# Mutating a minibinder against an Actinomycetes antibiotic biosynthesis monooxygenase

The binder covered a helical stretch of the target, an antibiotic biosynthesis monooxygenase from Actinomycetes, together with the neighbouring strands. The helical surface offered small nonpolar side chains and a histidine, flanked by a glutamate and a lysine. The strands added arginine, tryptophan, threonines and valine.

Target sequence: MIVRLWRAAVLTGQELEYDAFARDVSQPMFEQQEGFRGVMFSRSGERCLVITLWADQASLETLAASPRYHETVKRISALIQPETTTEVYEVQGGNLTGTSRTG

Starting minibinder, 87 residues: NLLSEEEFVEMFKRGISFQEFQRLYRENREELAEVAKDFLEKYGVLPGGLPRYTREDYEEILKSMSPDQLAEMFYESTLAALRALAQ

A model of the two together, with the target as the first chain:
């Protein structure tokens, strides 16, 4: 399993627009990708951290090549500072618990 | 080009990490983007059997993405292409 960390800074005054974009555009785009396992959109003020989980390296390759991903990145560029960072790690162990909504 | 396609592919066959590629890309943007476009125009793969991107498609992408986003796209797309070629 692969964890992908994306960091950016939202342009001052664009926070609500960014949150709506994340909910309405980014999340459906991620959910439609093969091997998608989860996403968390988080912010500390203007600083954004998006955590995505992927089944394997091939799933991440598919995301990176996806035209829908490229279109989403192009559109979000209007809401964020131009410098972004991406980090990718192989999951070495652990689990996620308490995510069931039926509880 | 200062870097040949063979040299570019060899970096990946030797197991260059994403972080190492990001650093090289930040330092050598034009050269790495050029050789990556040349390689992916010929060997790139897209999900769902979609047509391969042309050089013009990559040039439009270069205008719209940050350096780190481009490094990720080129790195992952090159790995995908090499995986497909190995099959």
């Amino acid at each position: 399993m692969i964890v992908r960390l994306w960091r950016a800074a939202v342009l001052t005054g664009q926070e609500l627009e960014y949150d709506a974009f994340a909910r309405d555009v980014s999340q459906p785009m991620f959910e439609q990708q093969e091997g998608f396992r989860g996403v968390m959109f988080s912010r500390s003020g203007e600083r954004c951290l998006v955590i995505t989980l992927w089944a394997d390296q091939a799933s991440l390759e598919t995301l990176a090549a996806s035209p829908r991903y490229h279109e989403t990145v192009k559109r979000i560029s209007a809401l964020i500072q131009p410098e972004t960072t991406t980090e990718v790690y192989e999951v070495q162990g652990g689990n996620l618990t308490g995510t069931s909504r039926t509880g | 080009n200062l870097l040949s396609e063979e040299e570019f592919v060899e970096m990946f066959k030797r197991g260059i990490s994403f972080q190492e590629f990001q650093r090289l890309y930040r330092e050598n943007r034009e050269e790495l983007a050029e050789v990556a476009k040349d390689f992916l125009e010929k060997y790139g793969v897209l999900p769902g059997g979609l047509p391969r991107y042309t050089r013009e498609d990559y040039e439009e992408i270069l205008k719209s993405m940050s350096p780190d986003q481009l490094a990720e796209m080129f790195y992952e797309s090159t790995l995908a292409a090499l995986r497909a070629l190995a099959q």

All structures and outcomes here were predicted by computation, and none was measured. Each step mutated the baseline, meaning the best design up to that point, and was compared with it.

## Step 1: Positions 37, 46 and 79

Lysine 37 to methionine, leucine 46 to glycine and leucine 79 to lysine were evaluated together for their effect on binding, and the prediction was unfavorable. In the baseline, binder Leu46 rested on target Ala65 and binder Leu79 on target Glu61, while binder Lys37 had no lasting contact. The variant could not be placed reliably, and no single mutation could be blamed.

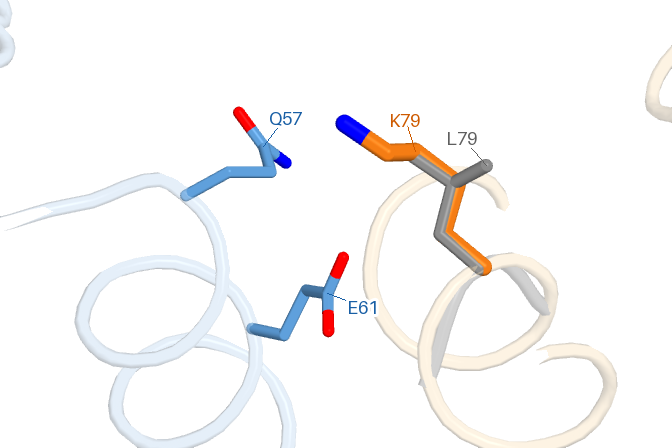
Leucine 79 to lysine, overlaid on the baseline pose near target Gln57 and Glu61, with the old side chain gray, the new one orange and target residues blue. In every panel, a dashed line is a polar contact in that particular model; some don't hold up in repeat predictions, and the text doesn't count them.

## Step 2: Position 18

Phenylalanine 18 to aspartate left the design a weaker predicted binder. Phe18, in binder helix 2, had covered target strand residues Thr86 and Val88. The variant's pose was uncertain, but a small, charged carboxylate was probably a poor substitute for a ring lying against methyl groups.

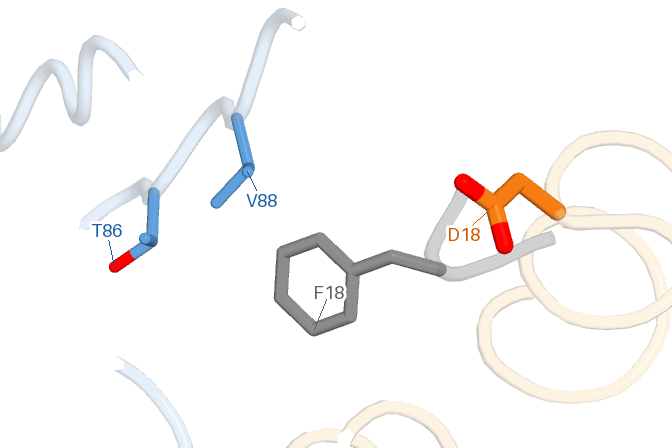
Phenylalanine 18 to aspartate, overlaid on the baseline pose beside target Thr86 and Val88.

## Step 3: Position 73

Once methionine 73 to tyrosine was introduced, the modelled binding became weaker. Met73, in binder helix 5, had leaned against target His70. No dependable pose emerged for the variant. A rigid ring may have fitted badly where a flexible chain had served.

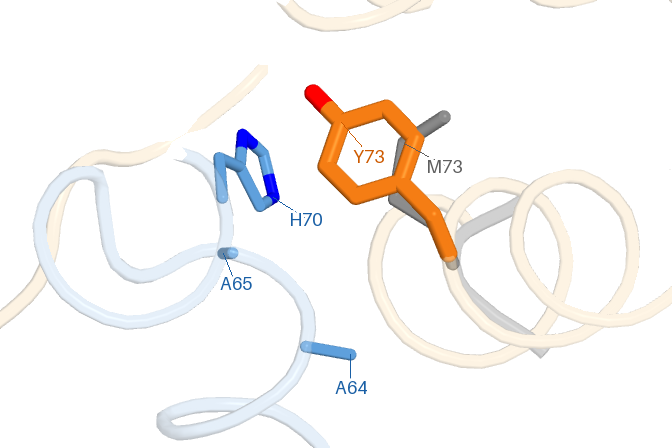
Methionine 73 to tyrosine, with target Ala64, Ala65 and His70.

## Step 4: Positions 53, 68 and 72

With tyrosine 53 to glutamate, aspartate 68 to histidine and glutamate 72 to tryptophan, the binder was predicted to hold the target less firmly. Binder Tyr53 had touched and hydrogen-bonded to target His70, and binder Asp68 had lain against target Thr85. Binder Glu72 had formed a salt bridge with target Arg4 and a hydrogen bond with target Tyr69. Removing these polar partners plausibly hurt, although the new contacts could not be determined.

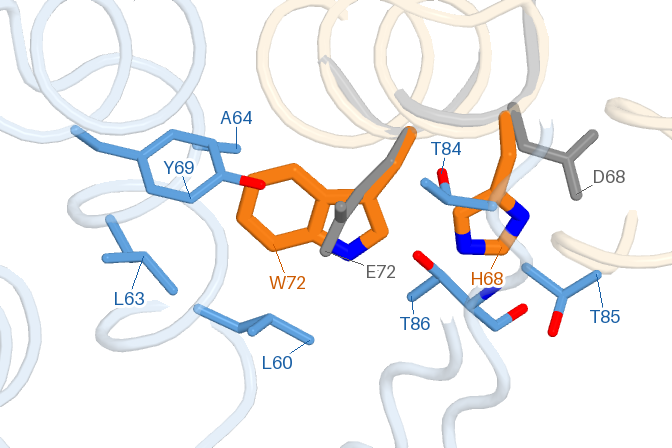
Glutamate 72 to tryptophan and aspartate 68 to histidine, overlaid on the baseline pose near target Leu60, Tyr69 and Thr85.

## Step 5: Positions 47, 68 and 72

Proline 47 to leucine, aspartate 68 to serine and glutamate 72 to glutamine were assessed for binding, and the computed call was unfavorable. The binder's loop residue Pro47 had sat against target Thr62, Ala65 and Ser66. Glutamine at binder position 72 could offer hydrogen bonds but no charge to pair with target Arg4. That was only one possible cause, since the mutations came together and the pose was unresolved.

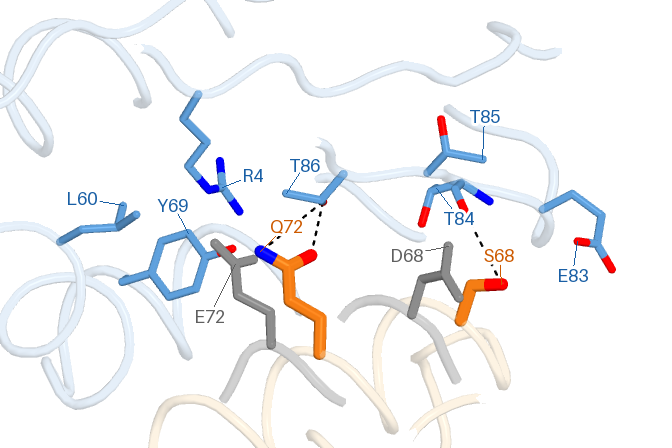
Glutamate 72 to glutamine and aspartate 68 to serine, with target Arg4, Tyr69, Thr85 and Thr86.

## Step 6: Positions 46, 79 and 83

Leucine 46 to lysine, leucine 79 to isoleucine and arginine 83 to histidine left a weaker binder in the model. Binder Leu79 and Arg83 had both met target Glu61, the arginine through a salt bridge. Histidine, shorter and mostly neutral, was unlikely to replace that pairing, but there was no trustworthy pose in which to check.

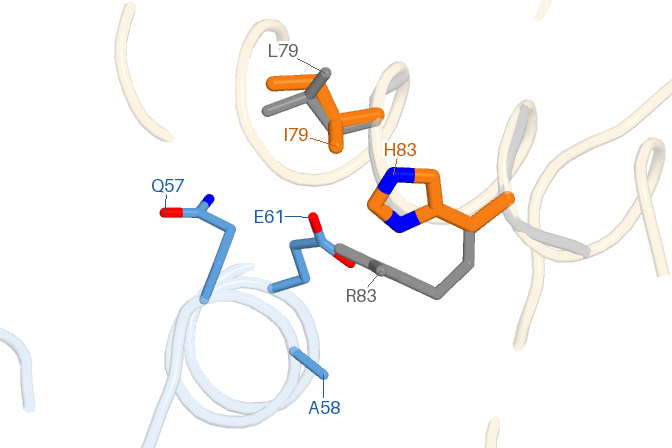
Arginine 83 to histidine and leucine 79 to isoleucine, overlaid on the baseline pose near target Gln57, Ala58 and Glu61.

## Step 7: Positions 50, 72 and 80

Once leucine 50 to tyrosine, glutamate 72 to threonine and alanine 80 to asparagine were introduced, predicted binding weakened, and the starting design remained the baseline. Binder Leu50 had touched target Pro67, and binder Ala80 target Glu61. The variant's placement was uncertain. Extra bulk at those sites, or the loss of the charge facing target Arg4, could have been responsible.

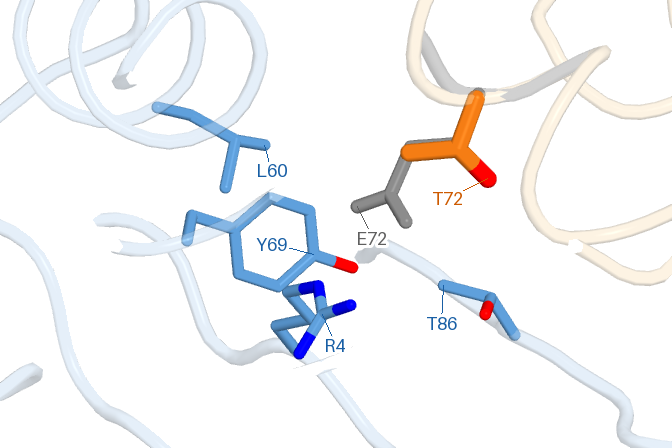
Glutamate 72 to threonine, overlaid on the baseline pose near target Arg4, Leu60, Tyr69 and Thr86.

## Step 8: Position 64

With serine 64 to tyrosine, the binder was predicted to hold the target far more firmly. Ser64, in binder helix 4, had reached only target Lys74. Tyrosine kept that contact, spread onto target His70 and Val73, and hydrogen-bonded to the His70 backbone. Its ring probably covered helix surface that serine had left open, while its polar tip found a partner. The mutation was carried forward.

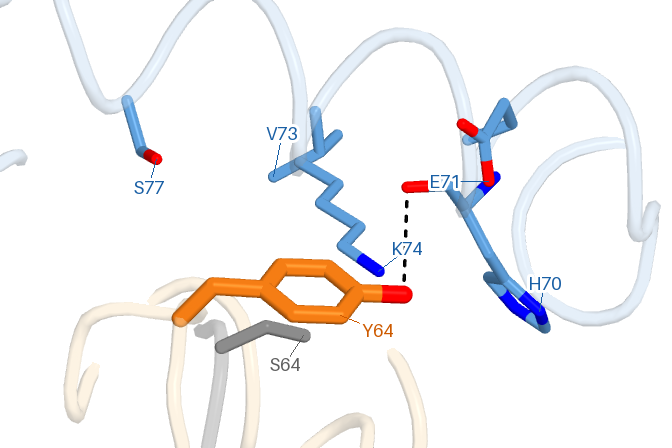
Serine 64 to tyrosine, with target His70, Val73 and Lys74.

## Step 9: Positions 37, 76 and 77

Lysine 37 to methionine, glutamate 76 to phenylalanine and serine 77 to arginine were evaluated together, and the predicted effect on binding was favorable. All three entered the baseline.

In binder helix 5, Glu76 had hydrogen-bonded to target Gln57 but lay near the like charge of target Glu61. Phenylalanine gave up that bond and settled against target Gln57, Leu60 and Glu61. Binder Arg77 lay across target Ala64 and Ala65, which serine had only grazed, while binder Met37 made no steady contact. Less repulsion and fuller packing may have outweighed some contacts lost by binder Pro47 and Tyr53, but no mutation was tested alone.

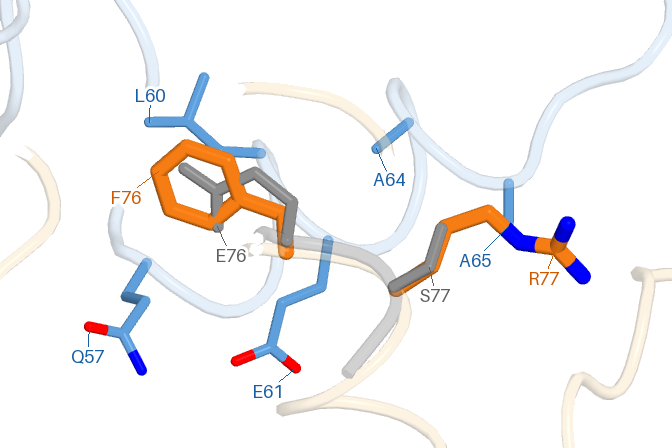
Glutamate 76 to phenylalanine and serine 77 to arginine, with target Gln57, Leu60, Glu61, Ala64 and Ala65.

## Step 10: Position 64

Tyrosine 64 to aspartate left the design a far weaker predicted binder. Aspartate formed a salt bridge with target Lys74 but lost the contact with target Val73 and the bond to the target His70 backbone. Binder Glu60 also lost its own bridge to that lysine, so the new charge pair seemed merely to replace an existing one.

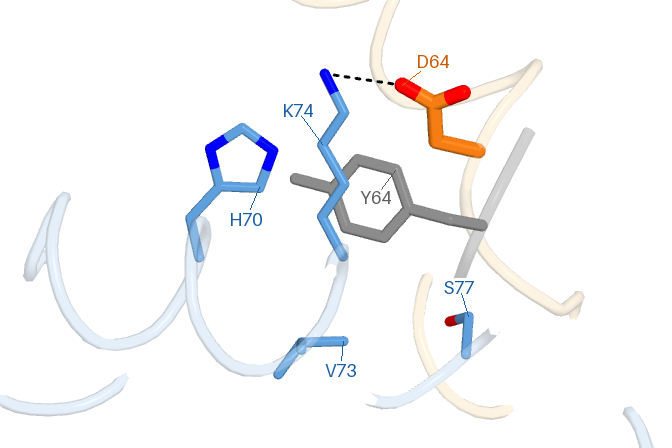
Tyrosine 64 to aspartate, with target His70, Val73, Lys74 and Ser77.

## Step 11: Position 64

Once tyrosine 64 to isoleucine was introduced, computed binding became much weaker. Isoleucine touched target Lys74 without reaching target Val73 or bonding to the target His70 backbone. Hydrophobic character alone was apparently insufficient at this position.

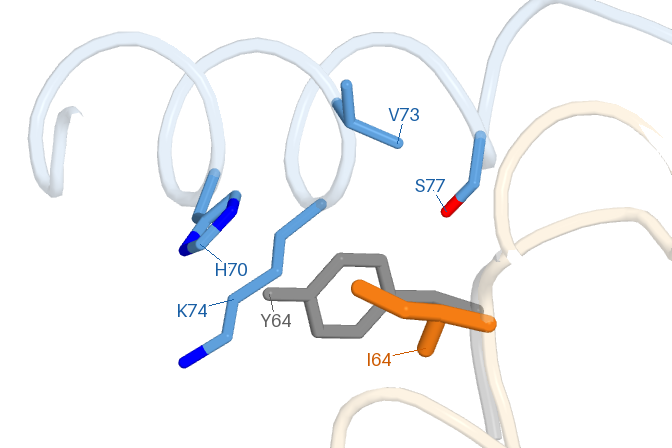
Tyrosine 64 to isoleucine, with target His70, Val73, Lys74 and Ser77.

## Step 12: Position 69

With glutamine 69 to methionine, the modelled binder held the target about as firmly as before. Gln69, in binder helix 5, had only brushed target Trp6, Val73 and Thr84 in the baseline, whereas methionine made fuller contact with Trp6 and Val73. The contacts did not explain why this brought no gain. Glutamine was retained.

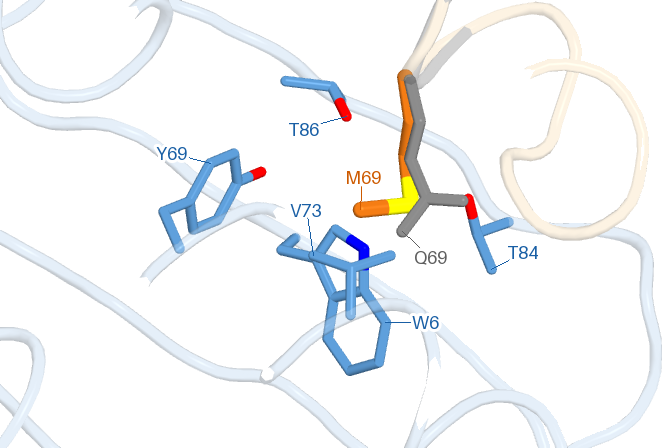
Glutamine 69 to methionine, with target Trp6, Val73 and Thr84.

## Step 13: Positions 18, 53 and 60

Phenylalanine 18 to methionine, tyrosine 53 to histidine and glutamate 60 to histidine were assessed for binding, and the prediction was strongly unfavorable. Binder Met18 kept target Val88 but exchanged target Thr86 for Glu87. Binder His53 scarcely reached target His70, and binder His60 did not replace the salt bridge to target Lys74. Binder Tyr64 also lost its hydrogen bond to the target backbone. These losses probably outweighed the hydrogen bonds gained elsewhere with target Thr84 and Thr86.

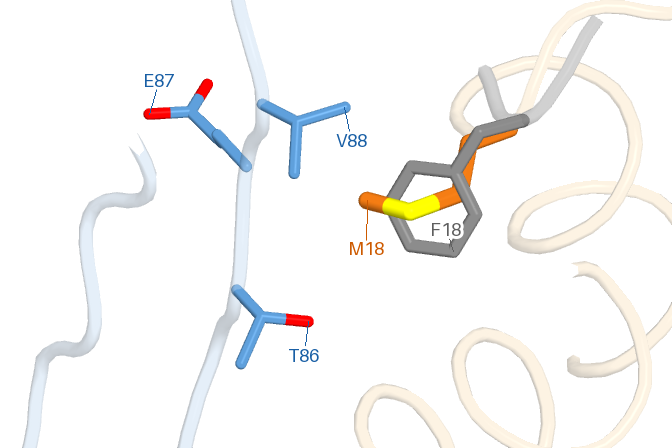
Phenylalanine 18 to methionine, with target Thr86, Glu87 and Val88.

## Step 14: Positions 22, 45 and 64

Glutamine 22 to valine, valine 45 to tyrosine and tyrosine 64 to arginine left a far weaker binder in the prediction. Binder Val22 lost the hydrogen bond to the target Thr86 backbone, and binder Tyr45 found no lasting contact. Binder Arg64 gave up target His70 and Val73 and put a positive charge near target Lys74, whose salt bridge with binder Glu60 disappeared. Any of these changes could have contributed.

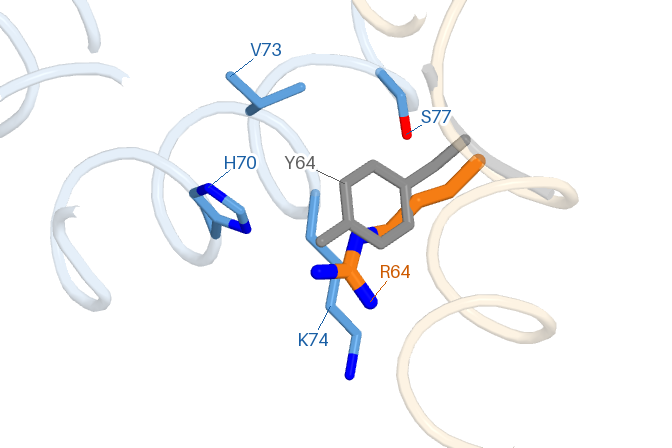
Tyrosine 64 to arginine in the triple mutant, with target His70, Val73 and Lys74.

## Step 15: Position 64

Once tyrosine 64 to arginine was introduced alone, predicted binding became far weaker, so this mutation sufficed for a large loss. Arginine lay against target Lys74, this time without a close approach of the charges. Like serine, aspartate and isoleucine, it missed target Val73 and the His70 backbone, which suggested that absent contacts mattered more than repulsion.

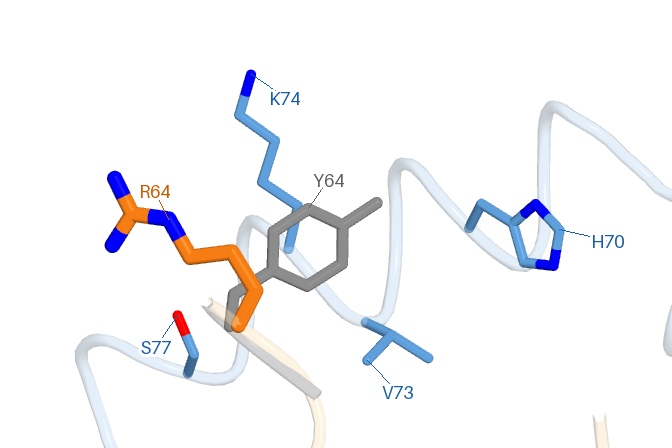
Tyrosine 64 to arginine alone, with target His70, Val73 and Lys74.

## Step 16: Positions 22, 47 and 83

With glutamine 22 to histidine, proline 47 to methionine and arginine 83 to asparagine, the binder was expected to hold the target much less firmly. Binder His22 only skimmed target Thr86, losing the backbone bond, and binder Met47 left target Ala65 and Pro67. Binder Asn83 hardly reached target Glu61 and could form no salt bridge. Binder Met73 also lost contact with target His70. The damage appeared to be spread across the interface.

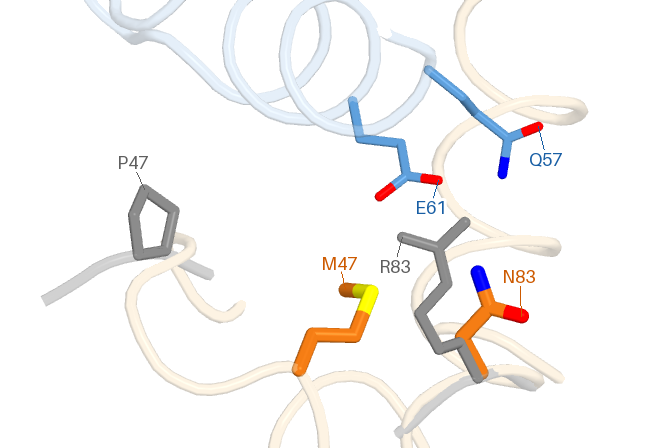
Proline 47 to methionine and arginine 83 to asparagine, with the baseline binder overlaid on the new pose near target Gln57 and Glu61.

## Step 17: Position 53

Tyrosine 53 to phenylalanine was evaluated for its effect on binding, and the computed call was unfavorable. The ring of this binder loop residue still rested on target His70, but the hydrogen bond went with the hydroxyl. That bond probably contributed, although binder Pro47 also lost its contact with target Pro67.

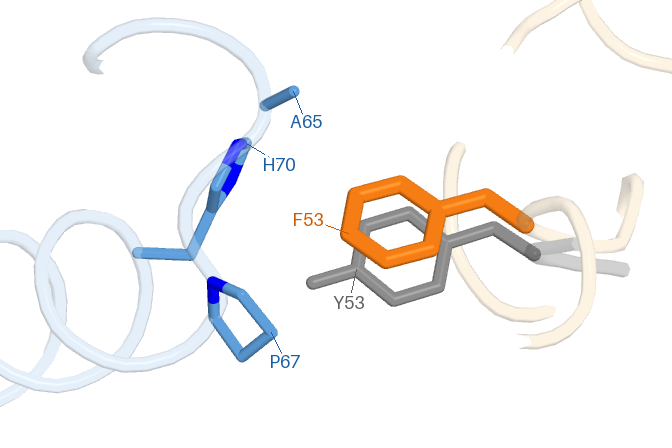
Tyrosine 53 to phenylalanine, with target Ala65, Pro67 and His70.

## Final design

The best design was the baseline set in step 9, predicted to bind far better than the start. It carried lysine 37 to methionine, serine 64 to tyrosine, glutamate 76 to phenylalanine and serine 77 to arginine.

Final sequence: NLLSEEEFVEMFKRGISFQEFQRLYRENREELAEVAMDFLEKYGVLPGGLPRYTREDYEEILKYMSPDQLAEMFYFRTLAALRALAQ

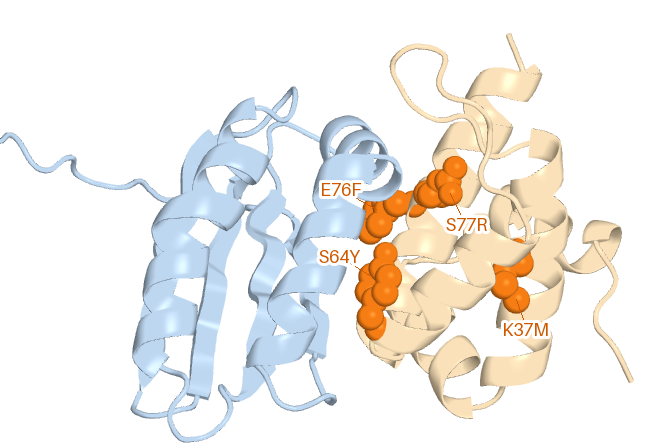
The final complex, with the target pale blue, the binder pale orange and the side chains that differ from the start as orange spheres.

## What this target wants from a binder

The predictions most clearly favored tyrosines around target His70, where they could both pack and hydrogen-bond. Binder Tyr64 bonded to that residue's backbone and covered target Val73 and Lys74, and serine, aspartate, isoleucine and arginine all fell far short of it. At binder position 53, even phenylalanine was an inadequate substitute. The preference did not extend to binder position 73, where methionine did better than tyrosine.

On the target strands, the predictions favored phenylalanine over aspartate at binder position 18, against target Thr86 and Val88. On the helical patch from target Gln57 to Ala65, they favored binder Phe76 and Arg77, an uncharged ring and a long side chain, though only as a set with binder Met37.

The favored design also kept binder Pro47 against the target and binder Gln22 bonded to the target Thr86 backbone. Its Glu60, Glu72 and Arg83 paired with target Lys74, Arg4 and Glu61, respectively. Support for these positions was less direct, because each was mutated only alongside others. Overall, the predictions argued against breaking those pairs, placing an acid beside target Glu61, or removing the hydrogen bonds to target His70.